Ranking mutations in a minibinder against thioredoxin

Target, thioredoxin: MQIACPHCQTQNRVEDTRLAEEPNCGACHKPLLSGAPLAVDEAQFQTLIKTLARPIIVDCWATWCGPCQSFAPAYASAAEHFAGKATFLKVDTDQQQNLSGALRIRSIPTILVFEGGREIDRVNGAMSSGQFKAWLTQFF

Starting binder: HHYHMSERARRELEELMERIHELIRRRSGFGGAIERFKGLIDRVGRDEEAWREFERRIMRLMRRVKDPEIRRFLAELYERVYYEYALNQ

Modelled complex:
């Protein structure tokens, strides 16, 4: 799997069988799957939810969506706050239309929670940073 | 009462969408349109069924429309109706 480091944007190649081993970026040495939101396509998404045991949080958004853009700092803050406890992904619903359809995204922003390869919760609409972090604590 | 509110909200949604499609067909009249449609926008945003259908239709339009001016209008409209819904929850 090719991964653009969410911290420094350096391209990294990680064997799918090693994704659960907490791979670090070769350039900045920060974890590729922790501490910042990782942008994913459909193939990356499907492999990660199948492979990782810890919770996966997903922000479904689009560039034209003002409320999505306003939520992005709270999402990034939560990714940093819960580093090591969850993997935070972001899905551009315009670029990932098949995945968006498969996830039944009918409004944006939508936040999904996955654990054990299954969706266990979702919330439609932006939240304050405090509300979002409080909501997330129930999964960790 | 649920049927009455849902039927009224559906008519207002359809009226709002028709006005949006007319502006898109003409490629004009976007200036001030959100203010002109304020009554329809407010009522669509305050009805959960109408809001959910509005979301779906705008997202579908945004996947198809490529013109930057039309996309900017639809994004502004979506944000306006979204915040009306969010403020009334």

All structures and binding effects described here came from computation, not from measurement.

1. With Y83Q, the binder's predicted hold on the target was essentially unchanged, and the starting design remained the parent. Tyr83, on binder helix 4, had only grazed target Pro67 and Ser70, and glutamine made no lasting contact. Binder Glu79 also lost its packing against Pro67, and binder Tyr82 its hydrogen bond to the target backbone, at no evident cost.

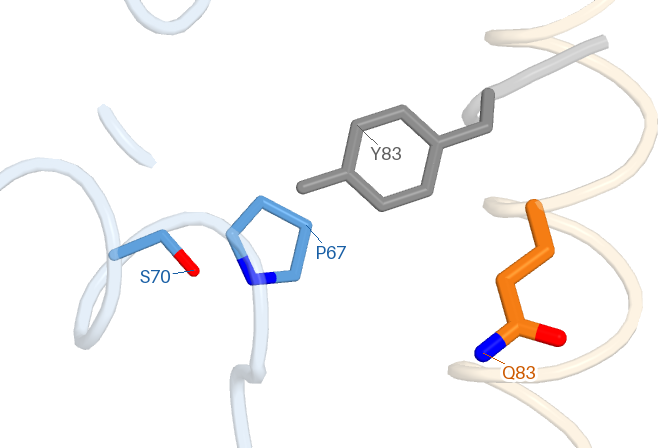
Y83Q near target Pro67 and Ser70, with the old side chain in gray, the new one in orange and target residues in blue. Dashes in these pictures mark polar contacts in a single prediction; only those that persist from model to model count as bonds in the text.

2. The R71A variant's computed affinity sank far below the parent's. Arg71, on binder helix 4, had made only glancing contact with target Trp64 and Asp94, yet the alanine variant could not be placed reliably on the target. Attraction to the acidic Asp94 may have mattered, though such light contacts did not explain so large a loss.

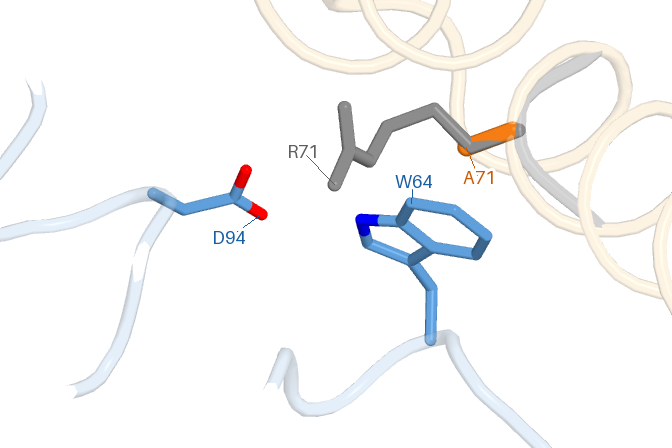
R71A, overlaid on the parent's pose, near target Trp64 and Asp94.

3. The E79H design was predicted to bind less tightly than the parent. Glu79, on binder helix 4, had rested against target Pro67. With histidine there, no dependable binding arrangement emerged, which left the cause unclear.

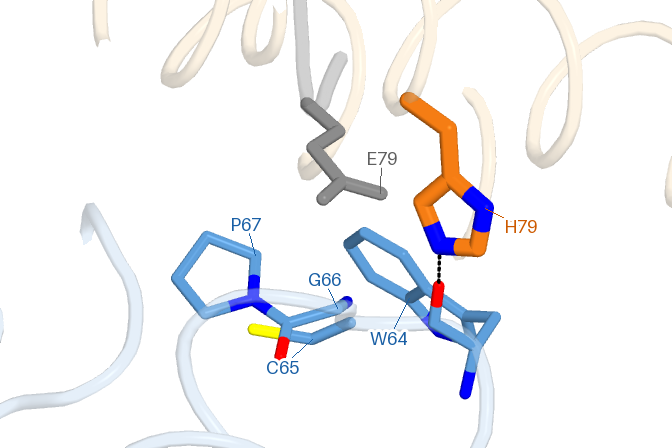
E79H beside target Trp64, Cys65, Gly66 and Pro67.

4. The M59L variant was expected to bind about as strongly as the parent, and was not kept. Met59, on binder helix 3, had packed against target Trp64, Ser107 and Ile108. Leucine preserved these contacts and added target Arg106, suggesting that a hydrophobic side chain of similar size could fill the same space.

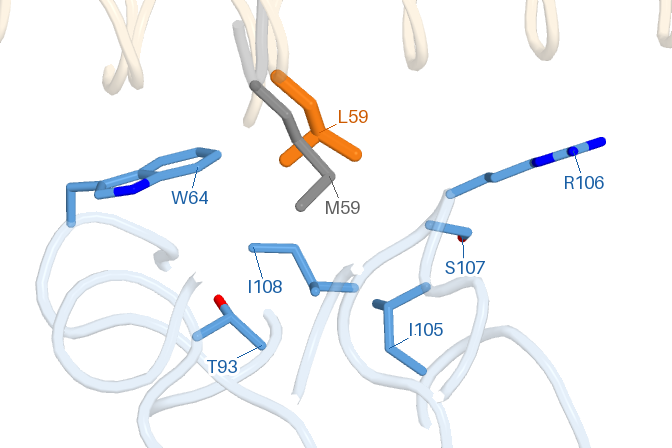
M59L among target Trp64, Arg106, Ser107 and Ile108.

5. Bearing Y82E, the binder was predicted to bind far less strongly. Tyr82, on binder helix 4, had lain against target Pro67 and hydrogen-bonded to the backbone of target Ala126. The glutamate variant had no reliable pose, plausibly because a shorter, charged side chain could replace neither the ring's packing nor the hydroxyl's reach.

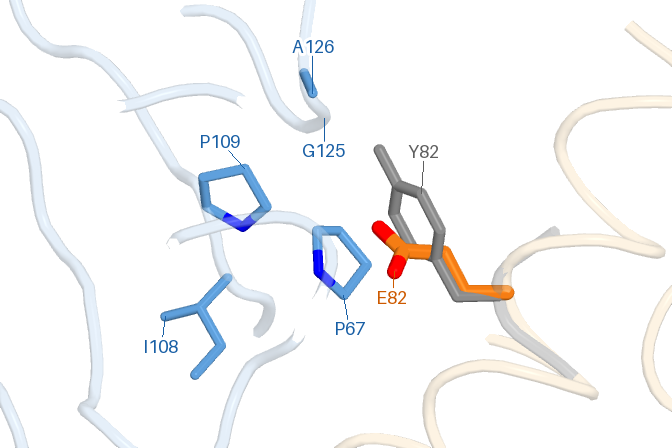
Y82E, overlaid on the parent's pose, near target Pro67, Pro109 and Ala126.

6. The R71I variant's modelled binding fell far short of the parent's. As with alanine, the light contacts of binder Arg71 with target Trp64 and Asp94 gave way to an uncertain placement of the whole binder. Hydrophobic bulk was apparently no substitute for arginine's length or charge.

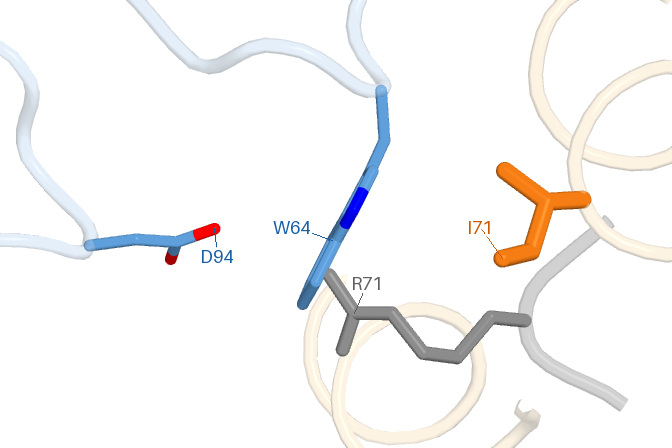
R71I near target Trp64 and Asp94.

7. With R56E, the binder's predicted hold tightened greatly, and this design became the parent. Arg56, on binder helix 3, had only brushed Arg106 in a target loop, whereas glutamate formed a salt bridge with it. The gain likely came from turning repulsion between two positive charges into attraction.

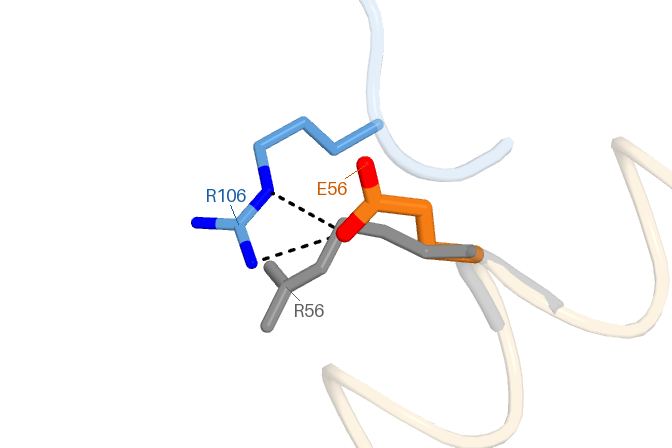
R56E beside target Arg106.

8. The E56K variant's computed affinity dropped far below that of the new parent. Lysine gave up the salt bridge and scarcely reached target Arg106. Both positive side chains had now fared much worse than glutamate at binder position 56, supporting charge pairing as the explanation, and Glu56 stayed.

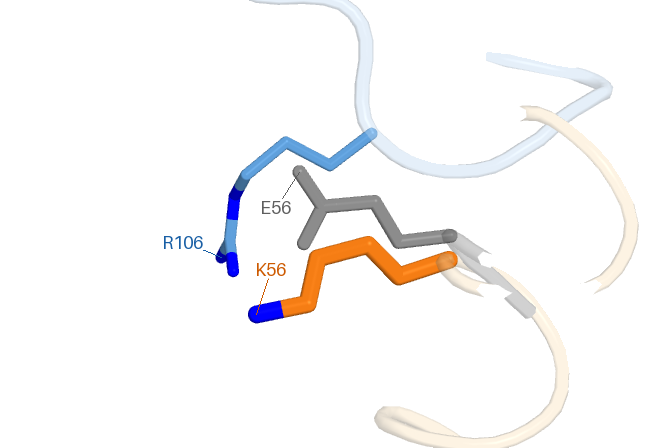
E56K beside target Arg106.

9. The Y83E design was predicted to bind far less tightly than the parent. In this parent, binder Tyr83 packed against target Pro67. Glutamate held no steady contact, and binder Glu79 also came away from Pro67. Glutamine had caused similar losses harmlessly in the earlier parent, so the added negative charge, one helical turn from Glu79, may have been responsible.

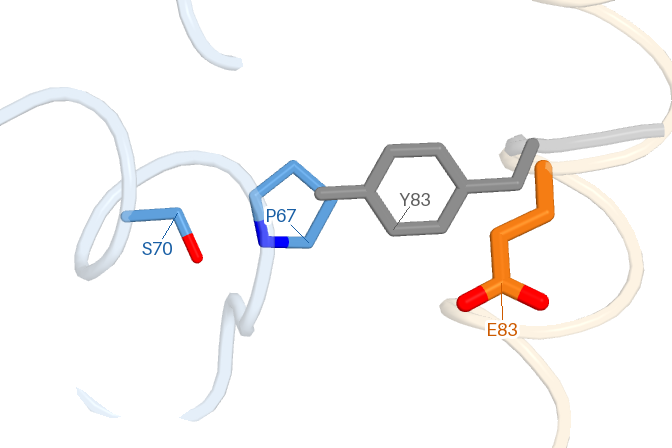
Y83E near target Pro67 and Ser70.

10. The R52F variant was expected to bind far more strongly, and it became the parent. Arg52, on binder helix 3, had made no persistent contact, while phenylalanine packed against target Arg106, Ser107 and Asn124. The ring probably helped by covering this loop surface, and removing another positive charge near Arg106 may have contributed.

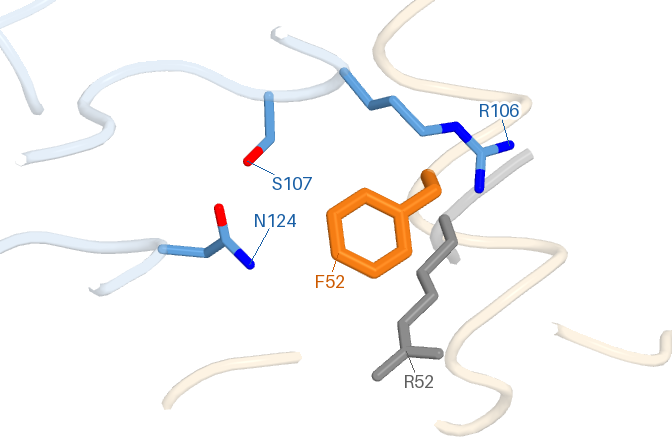
R52F near target Arg106, Ser107 and Asn124.

11. Bearing Y3S/E55S, the binder was predicted to bind far more strongly, and both mutations were carried forward. On binder helix 3, Ser55 kept glutamate's packing against target Ser107 and added a hydrogen bond to the backbone of target Arg106. Position 3, in a binder loop, had no steady target contact before or after. The contacts pointed toward the small, polar Ser55, but neither mutation was tested alone.

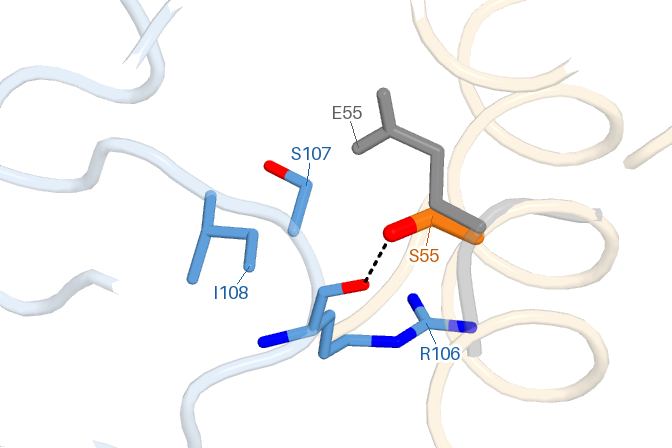
E55S near target Arg106, Ser107 and Ile108.

12. The E79D variant's modelled binding paralleled the parent's, so binder Glu79 was retained. Aspartate, one carbon shorter with the same charge, still lay against target Pro67. That contact apparently did not require glutamate's full reach.

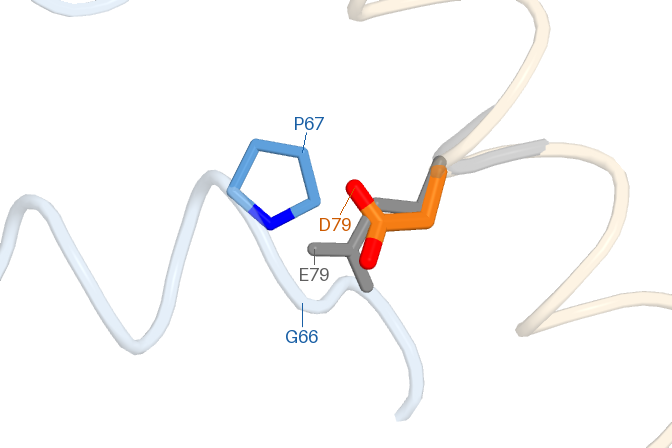
E79D beside target Gly66 and Pro67.

13. With F52E/A75G, the binder's predicted hold loosened. Binder Glu52 packed against target Arg106 but no longer against Ser107 or Asn124, and Gly75 on binder helix 4 merely skimmed target Trp64, where alanine had packed. Binder Trp51 lost target Ser107, binder Tyr82 shifted from target Pro67 and Pro109 to Ser107, and binder Tyr83 gained target Gly125. Reduced nonpolar packing at either mutated site could have been responsible, as could glycine's tendency to destabilize helices.

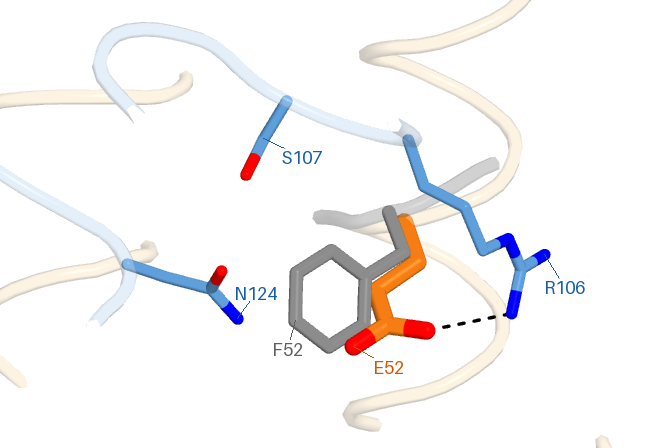
F52E near target Arg106, Ser107 and Asn124.

14. The R63Q/Y82K variant's computed affinity fell below the parent's. On binder helix 3, Gln63 still packed against target Gln97, but lacked arginine's salt bridge to target Asp94 and its hydrogen bond to the backbone of target Thr93. Binder Lys82 only grazed target Pro67, Pro109 and Gly125, which tyrosine had covered, and lost the hydrogen bond to target Ala126. Both mutations removed interactions, so the cost could not be assigned to either.

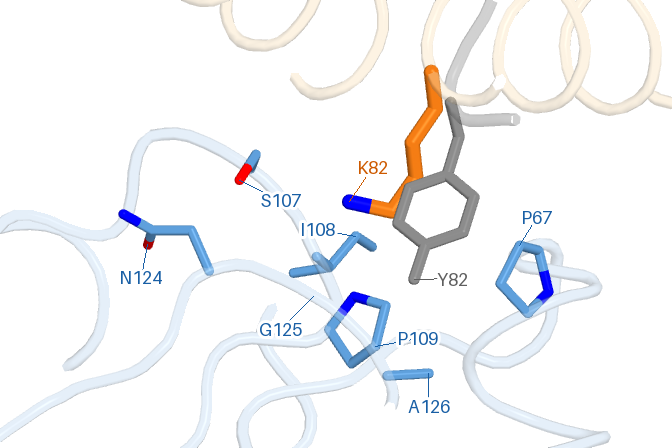
Y82K among target Pro67, Pro109, Gly125 and Ala126.

15. The E79F design was predicted to bind about as tightly as the parent, and was not adopted. Phenylalanine maintained the contact with target Pro67, although binder Tyr82 lost its packing against target Pro109 and Gly125. Binder position 79 thus accepted both acids and an aromatic ring, so neither lost charge nor added bulk readily explained the histidine result.

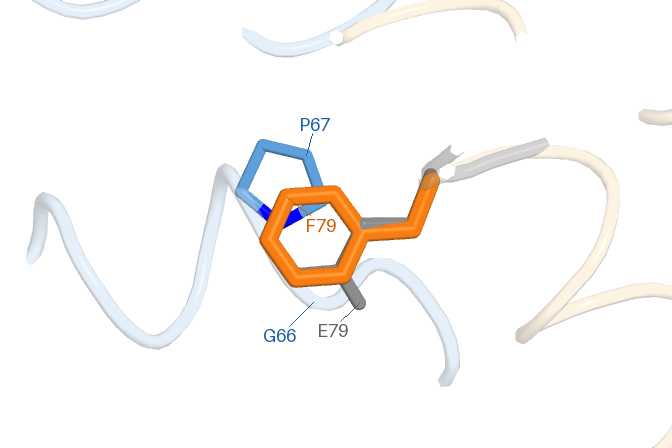
E79F beside target Gly66 and Pro67.

16. The E53M variant was expected to bind about as strongly as the parent, which stayed in place. At this site on binder helix 3, glutamate and methionine alike only brushed target Arg106. Unlike binder Glu56, Glu53 had formed no salt bridge with it, which may be why its charge was dispensable.

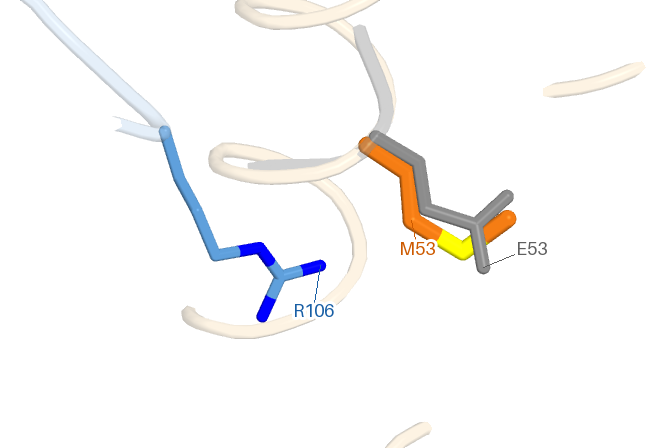
E53M near target Arg106.

17. Bearing F52E/R63W, the binder was predicted to bind less strongly. Binder Glu52 made only faint contact where phenylalanine had packed. Binder Trp63 kept the hydrogen bond to target Thr93 and packed against target Asp94, Gln97 and Ser100, while binder Arg71 took over the salt bridge to Asp94. Binder Trp51 again lost target Ser107, binder Tyr82 again left the target prolines for Ser107, and binder Tyr83 gained a hydrogen bond to target Ala126. Both F52E designs had lost ground with similar shifts, implicating that mutation without isolating it.

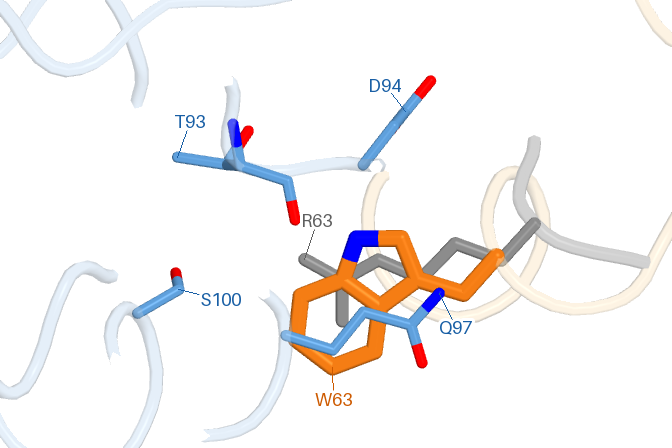
R63W near target Thr93, Asp94, Gln97 and Ser100.

18. The F52Y/Y82W variant's modelled binding roughly matched the parent's, and neither mutation was kept. Binder Tyr52 packed against target Arg106 and Ser107 but lost Asn124. Binder Trp82 packed against target Pro67 and Ala126, giving up the backbone hydrogen bond and the packing against target Pro109 and Gly125. Aromatic rings at both sites seemed to preserve enough of the interface.

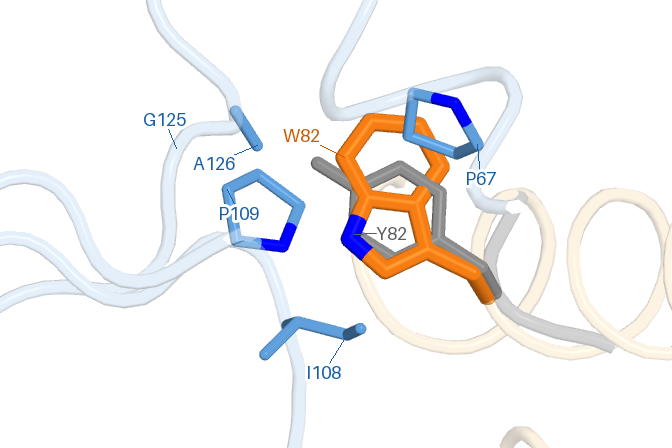
Y82W among target Pro67, Pro109, Gly125 and Ala126.

19. With F52L, the binder's predicted hold was about the same, and the parent was retained. Leucine packed only against target Arg106, so phenylalanine's further contacts with target Ser107 and Asn124 appeared inessential. A sizeable uncharged side chain at binder position 52 seemed to matter more than a ring.

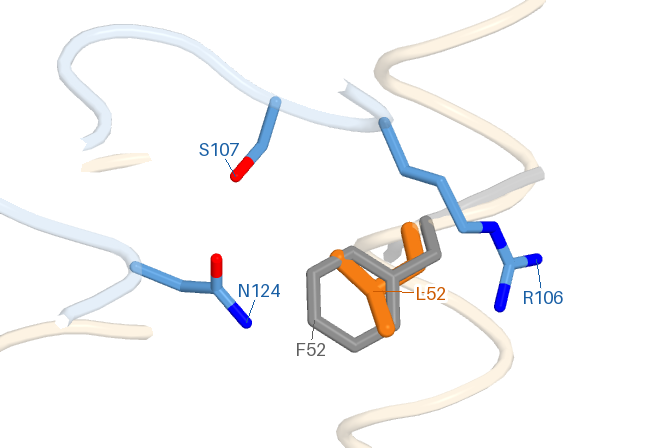
F52L near target Arg106, Ser107 and Asn124.

The best design overall was design 11, which carried Y3S/R52F/E55S/R56E. It was predicted to bind far more strongly than the starting binder, with a confidently modelled interface.

Final binder: HHSHMSERARRELEELMERIHELIRRRSGFGGAIERFKGLIDRVGRDEEAWFEFSERIMRLMRRVKDPEIRRFLAELYERVYYEYALNQ

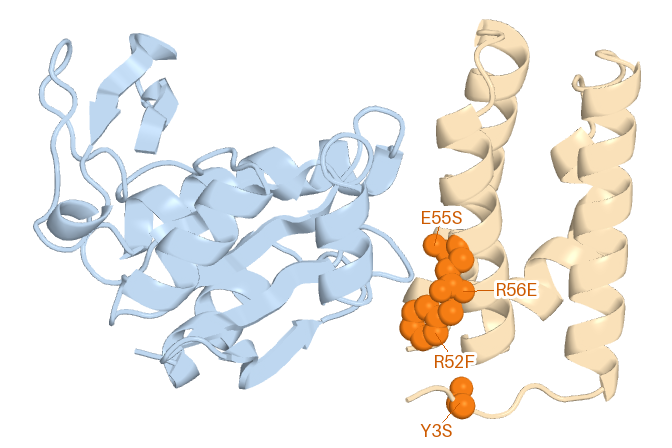
The final complex, with thioredoxin in pale blue, the binder in pale orange and the side chains that differ from the start as orange spheres.

The predictions favored a binder whose helix 3 complemented the target loop around Arg106 and Ser107. That meant glutamate at position 56 to pair with Arg106, which also formed a salt bridge with binder Glu49, and a bulky uncharged side chain such as phenylalanine or leucine at 52. Serine at 55, hydrogen-bonded to the loop's backbone, was favored together with Y3S.

Elsewhere, the favored interface set binder Met59, Met62, Ala75 and Tyr78 against target Trp64, with leucine also acceptable at 59 and Tyr78 hydrogen-bonded to the backbone of target Ile108. It paired binder Arg63 with target Asp94, kept an aromatic ring at binder position 82 against target Pro67, and retained binder Arg71 despite its sparse contacts. Binder positions 53 and 79 allowed some variety but offered no gain. The choices to avoid in the binder, according to the predictions, were positive charge at 52 or 56, alanine or isoleucine at 71, histidine at 79, and glutamate at 82 or 83. Glutamate at 52 and lysine at 82 also looked unfavorable, although each was seen only alongside another mutation.